Client: A tryptophan on a strand stands out at this site. What does a nanobody need to fit around it? The target is an L-PSP endoribonuclease family protein from leotiomyceta.

Target sequence: MRTRASASGISSITDTSKPSGSVTASNAPDKGGWDPSTGAYNTDIKAQIEQAFANVDLNLRDAGGKGWQQVFRVNSYHVPLNDEALGAMAKGFKKWMPDHAPIWTCVGVQRLGEDDMRVEIEVVAHDPK

Starting nanobody: QVQLQESGGGLVQAGGSLRLSCAASERSSSIYMMGWYRQAPGKEREFVATIIEDRIPAYADSVKGRFTISRDNAKNTVYLQMNSLKPEDTAVYYCAAFVEEGGEDSKYWGQGTQVTVSS

Predicted structure:
Amino acid sequence: MRTRASASGISSITDTSKPSGSVTASNAPDKGGWDPSTGAYNTDIKAQIEQAFANVDLNLRDAGGKGWQQVFRVNSYHVPLNDEALGAMAKGFKKWMPDHAPIWTCVGVQRLGEDDMRVEIEVVAHDPK
Amino acid sequence: QVQLQESGGGLVQAGGSLRLSCAASERSSSIYMMGWYRQAPGKEREFVATIIEDRIPAYADSVKGRFTISRDNAKNTVYLQMNSLKPEDTAVYYCAAFVEEGGEDSKYWGQGTQVTVSS
């Protein structure tokens, strides 16, 4: 009865590989921090945020980019926006974007699309071609 | 241990400006984020602004466009420039430092500085 998660989140954004000068990516099946190998969310806020950064990197590279180094805007949505969420985001930015700074907006929200979602990260990145 | 000292609070008319400063007691590369929170009487402490290292600021919606955070990593000092102040901004403002040492995360608070905005 167990089902392994596929790379389905990648297929949901692959059409954005067109040469438009920028690419939008997210960390869900369309927008969350789910585990690609299981399809589940780890409800630990730190772990889910770490997975969300990895999922966004995967989506950006699958679209033909170089990952986080091309990101110039980040919107993040949190349930809840607390110190643990902020700390995990800070560590993610340091790990994945050590050399530049995006514009970052973070917002606390009451609920995301599924009960176990704690974070949604949406980015815009330059398309390097 | 990190000790934080806020300064720059005071009484100001609505529409006015103040600049808060917060100095850490010693330089430490283990401080990865600093920020400002505020607490009005009878309310919970709320997020105002943070800055990751000296590179990535973030703001609460209520202050975006009016407040600017910056940090001098060489001095471990964070600043909050507050413009277009409103009576709703009245609160004790607390500096925070987020520290990672030996794989452990810690958060340190200053003692706070009062900001009062009169109408």

Consultant: All structures and outcomes here are computed, not measured, with each effect judged by comparing modelled interfaces. Numbering is sequential along each chain, not by an antibody scheme.

That tryptophan is the target's W104. In the starting design, the binder's CDR2 meets it with I52, I56 and A58, while R55 hydrogen-bonds to the backbone of a neighbouring target loop. The site also includes a helix, where the target's L86 and A90 offer nonpolar surface and D83, K91 and K94 offer charges. The binder's K107 pairs with D83, its E100 and D105 with K91, and its E53 with K94.

Client: What does the first trial, I52L in the binder's CDR2, do?

Consultant: It is predicted to destabilize the complex, so I52 stays. Isoleucine rests against the target's A90, F93 and W104, whereas the leucine variant cannot be placed reliably on the target. The two side chains are the same size but branch differently, which suggests that shape matters here.

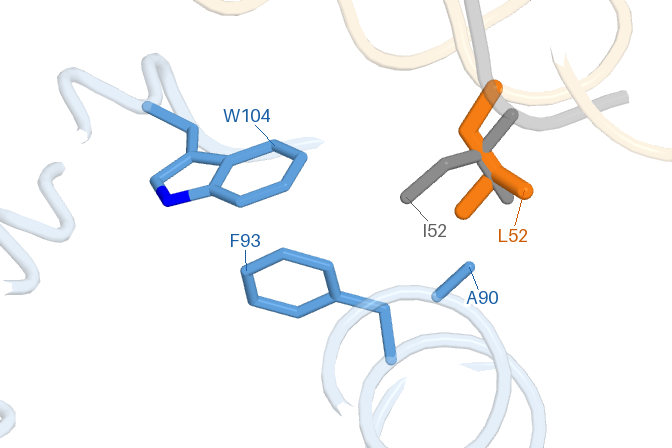
Binder mutation I52L, with the old side chain in gray, the new one in orange and target residues A90, F93 and W104 in blue. The close-ups each come from a single predicted structure, whose polar contacts are dashed; the text goes by what most predictions agree on, which may be fewer bonds.

Client: And A58L, further along CDR2?

Consultant: A58L is predicted to boost binding, and this variant becomes the best design so far. Alanine touches only the target's W104, while leucine reaches C106 as well. The added nonpolar contact may outweigh the loss of a hydrogen bond between the binder's K64 and the target's T105.

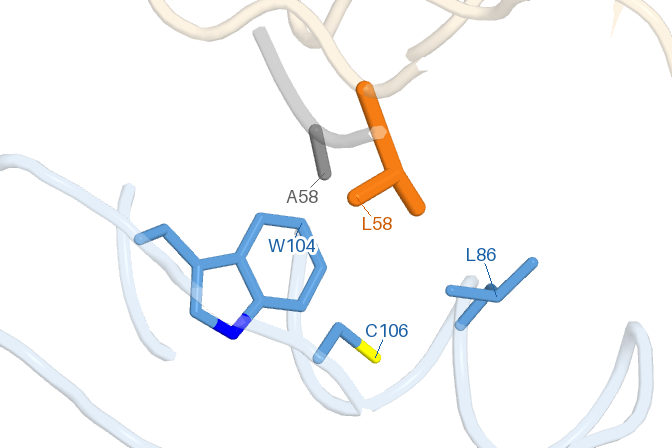
A58L beside target residues L86, W104 and C106.

Client: What happens when I52V, I56V and L58G are made together?

Consultant: The variant outperforms in silico by a wide margin, and all three mutations carry forward. V52 keeps the target's A90 and trades F93 and W104 for K94. V56 retains the isoleucine's partners, F93, A101, P102 and W104, while G58 only grazes W104.

Elsewhere, the binder's F47 gains contact with the target's L81, its T50 meets W104, and its P57 forms a backbone hydrogen bond with W104. Smaller side chains plausibly let CDR2 settle against the target strand, though this trial cannot divide the credit.

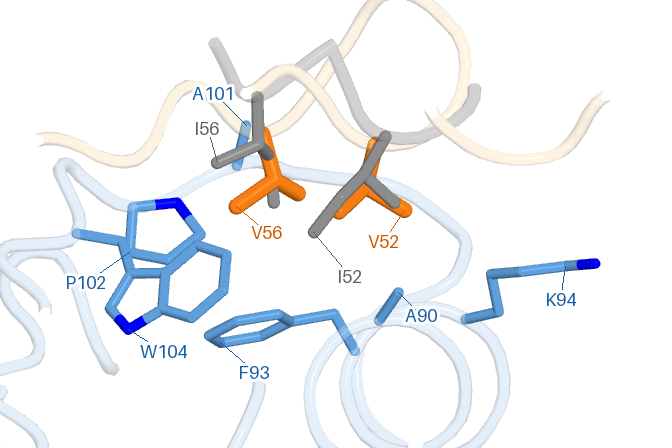
I56V and I52V among target residues A90, F93, K94, A101, P102 and W104.

Client: How does F98Y in the binder's CDR3 fare?

Consultant: Predicted binding is essentially unchanged, and F98 is kept. Both rings lie against the target's D83, and tyrosine adds a hydrogen bond to it, while the binder's Y32 loses contact with the target's K91. The new bond may do little more than replace bonds to water.

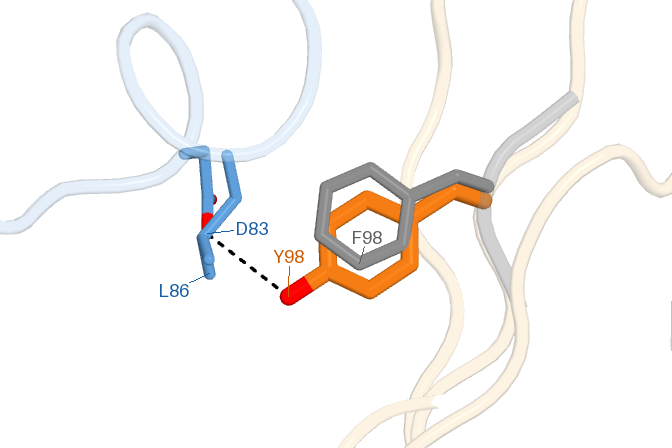
F98Y near target residues D83 and L86.

Client: What about G58M in CDR2?

Consultant: It is predicted to bind far more weakly than the best design so far. Glycine sits at the fringe of the target's W104, and with methionine no dependable binding arrangement emerges. I infer that this version of CDR2 leaves little room there. Leucine helps earlier, but alongside I52 and I56, where the backbone probably sits differently.

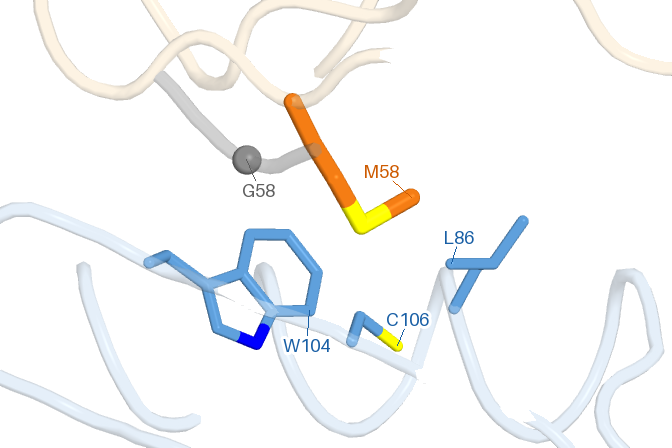
G58M with target residues L86, W104 and C106.

Client: And V56Y in the same loop?

Consultant: That mutation is predicted to diminish binding, so valine remains. Tyrosine keeps the target's F93 and W104 and hydrogen-bonds to the backbone of P102, but gives up packing against A101 and P102. The binder shifts, gaining some contacts while its F47 leaves the target's L81 and L86, and its M33 leaves A90. The ring seems too large to fit without moving its neighbours.

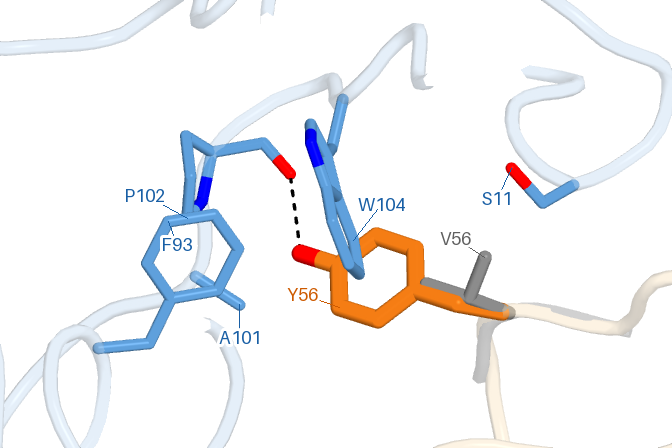
V56Y near target residues F93, A101, P102 and W104, with the old binder laid onto the new pose.

Client: What comes of combining Y32N, P57I and E100Q, one in each CDR?

Consultant: Together they are predicted to destabilize the complex severely, and none is kept. The binder's Y32 covers G87, A90 and K91 on the target helix, whereas asparagine finds no lasting partner. Neutral Q100 loses the salt bridge to K91, and the binder's M33 loses A90. I57 preserves the backbone bond to W104. A looser hold on the helix is a likely contributor, but the mutations are not separated here.

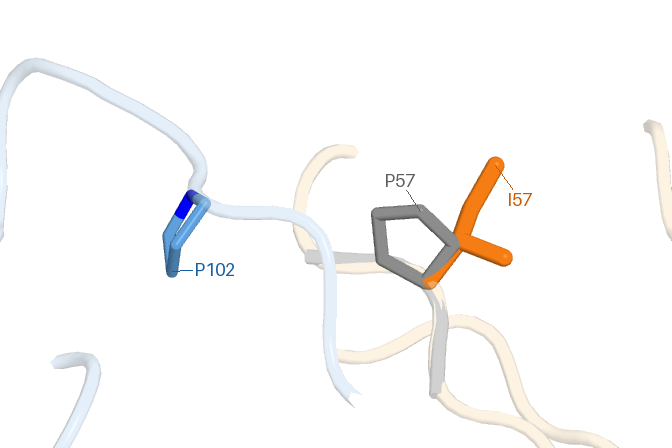
P57I beside target residue P102.

Client: And Y32A, G58E and D105F together?

Consultant: This set underperforms heavily in silico and is dropped. Beforehand, the binder's Y32 lies on the helix, G58 skims the target's W104 and D105 pairs with the target's K91. Afterwards, the placement is too uncertain to read contacts from. Lost packing, crowding near the strand and a missing charge pair could each contribute.

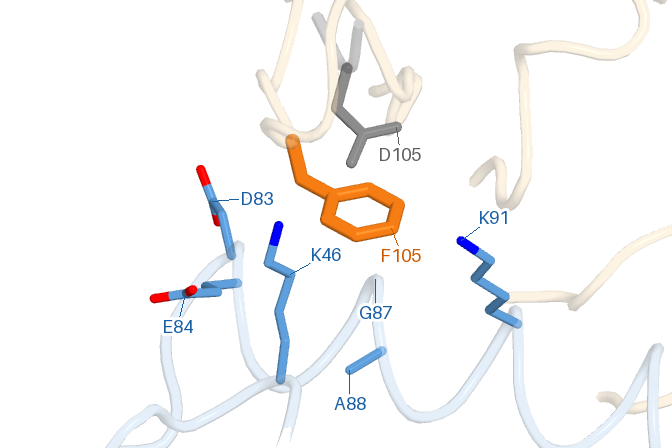
D105F with target residues K46, D83, E84, G87, A88 and K91.

Client: What does R55K do in CDR2?

Consultant: It leaves predicted binding about level, so arginine stays. R55 hydrogen-bonds to the backbone of the target's M97 and H100 and leans on P98. Lysine bonds to the backbone of P98 instead. This target loop apparently accepts either long, flexible, positive side chain, since both can reach its carbonyl oxygens.

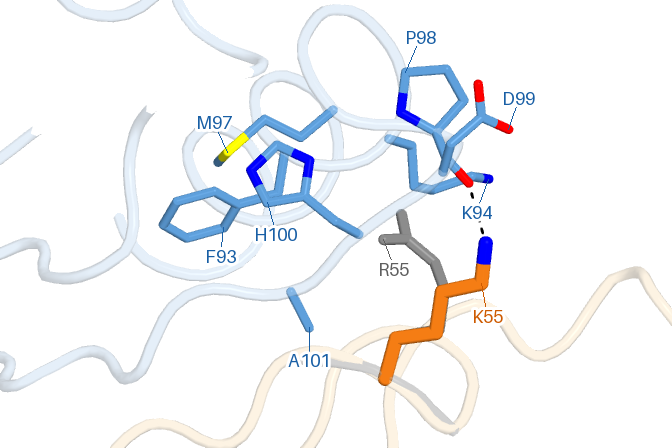
R55K at the target loop from M97 to A101, with F93 and K94.

Client: How about the binder's P57M?

Consultant: The variant is predicted to bind more weakly and is set aside. Methionine keeps proline's backbone hydrogen bond to the target's W104, so the contacts do not explain the result. One possibility is that proline's rigid ring holds CDR2 in a shape suited to the strand.

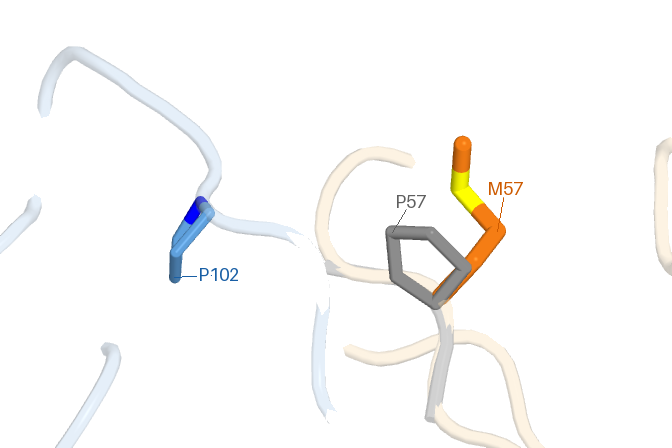
P57M next to target residue P102.

Client: And F98W in CDR3?

Consultant: There is no appreciable change in silico, and phenylalanine is retained. Tryptophan rests on the target's L86, where phenylalanine rests on D83. Taken with the tyrosine variant, this suggests that the position tolerates different aromatic rings without a clear preference.

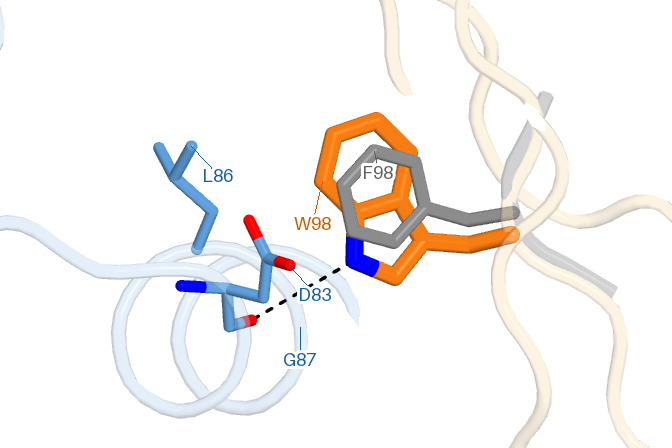
F98W with target residues D83, L86 and G87.

Client: What is the effect of R55Y in CDR2?

Consultant: It underperforms the best design so far in silico. Tyrosine keeps the hydrogen bond to the target's M97 backbone and lies against P98, H100 and A101, but the bond to H100 disappears. Lysine also lacks that bond at no evident cost, so the loss of positive charge or flexibility is the likelier explanation.

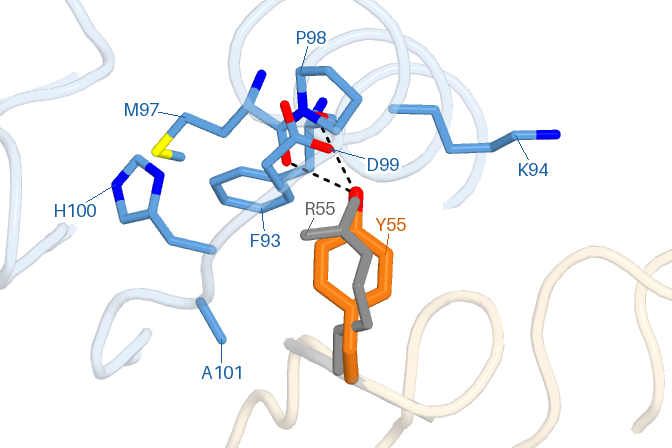
R55Y alongside target residues F93, K94 and M97 to A101.

Client: What about G58R in the binder?

Consultant: Arginine is predicted to diminish binding sharply, so glycine stays. In place of glycine's faint contact with the target's W104, there is no trustworthy model of the interface at all. As with methionine, a long side chain probably keeps this CDR2 from approaching the strand.

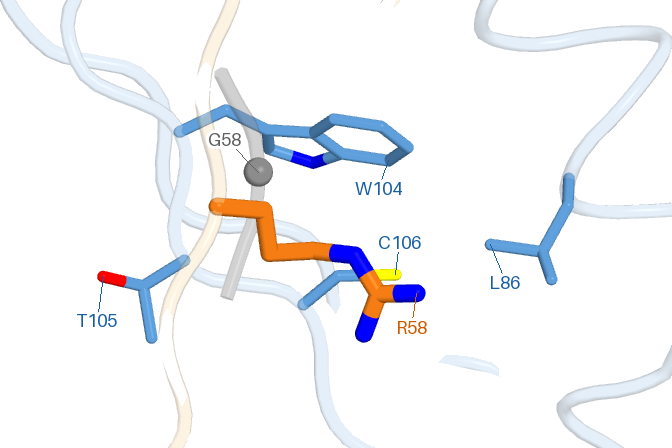
G58R near target residues L86, W104, T105 and C106.

Client: And V52I, which restores the binder's starting residue?

Consultant: The reversal is predicted to destabilize the complex, and V52 is kept. Isoleucine holds on to the target's A90 and regains F93 and W104 in place of K94, yet the backbone bond between the binder's P57 and W104 is lost. This isolates one part of the earlier triple mutation in CDR2 and supports valine in this setting. One extra carbon may be enough to hold the backbones apart.

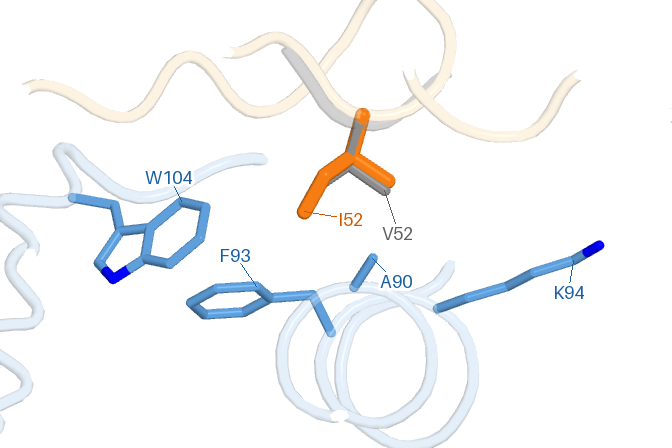
V52I among target residues A90, F93, K94 and W104.

Client: How does P57I fare alone?

Consultant: Weaker binding is predicted, so proline remains. The backbone bond to the target's W104 survives, but the binder's framework residue Y37 loses its hydrogen bond to the target's D83. Since methionine also underperforms without that loss, proline's constraint on the backbone is a plausible common factor.

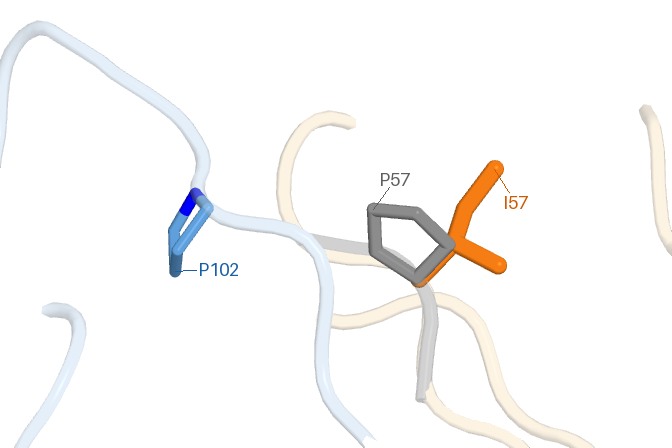
P57I as a single mutation, with target residue P102.

Client: What does V56W do in CDR2?

Consultant: It is predicted to diminish binding and is not adopted. Tryptophan keeps the target's F93 and A101, reaches K94 and hydrogen-bonds to the H100 backbone, but abandons P102 and W104. The binder's R55 also loses M97 and P98, and its Y32 loses K91. Like tyrosine, it appears to disturb a space that valine already fills.

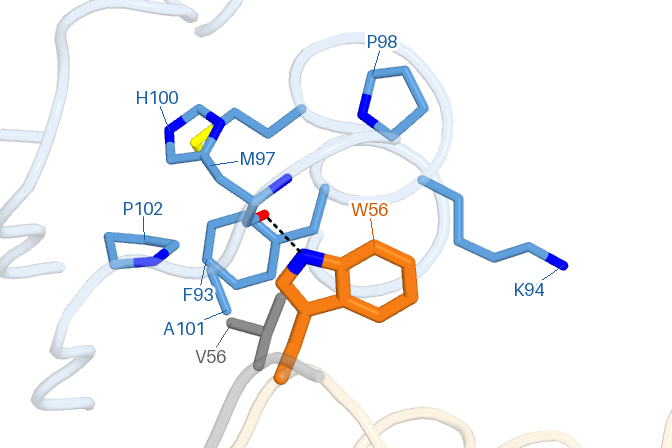
V56W with target residues F93, K94, M97, P98, H100, A101 and P102.

Client: Which design is best overall?

Consultant: The one from the third trial, which differs from the start by I52V, I56V and A58G. It is predicted to bind far more tightly than the starting design, although confidence in its modelled interface is only moderate.

Final sequence: QVQLQESGGGLVQAGGSLRLSCAASERSSSIYMMGWYRQAPGKEREFVATIVEDRVPGYADSVKGRFTISRDNAKNTVYLQMNSLKPEDTAVYYCAAFVEEGGEDSKYWGQGTQVTVSS

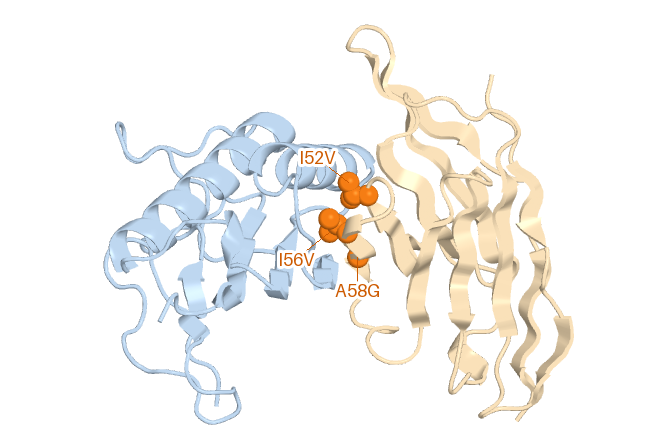
The whole final complex, with the target in pale blue, the binder in pale orange and side chains that differ from the start as orange spheres.

Client: So what does this target want from a binder?

Consultant: The predictions favor a compact CDR2 lying along the target strand, with the binder's P57 and Y59 making backbone hydrogen bonds to W104, and Y59 also to C106. That goes with valines at binder positions 52 and 56, proline at 57 and glycine at 58. Position 55 suits a flexible, positive side chain facing the target loop's backbone.

On the helix, the favored design has its Y32, M33 and F47 covering the surface around the target's L86 and A90. Its acidic E100 and D105 face the target's K91, and its Y37 and K107 meet D83, though none of these is tested singly. Binder position 98 accepts any of the aromatic rings tried.

In this design, the predictions argue against long side chains at 58, large rings at 55 or 56, extra bulk at 52 and replacing the proline at 57.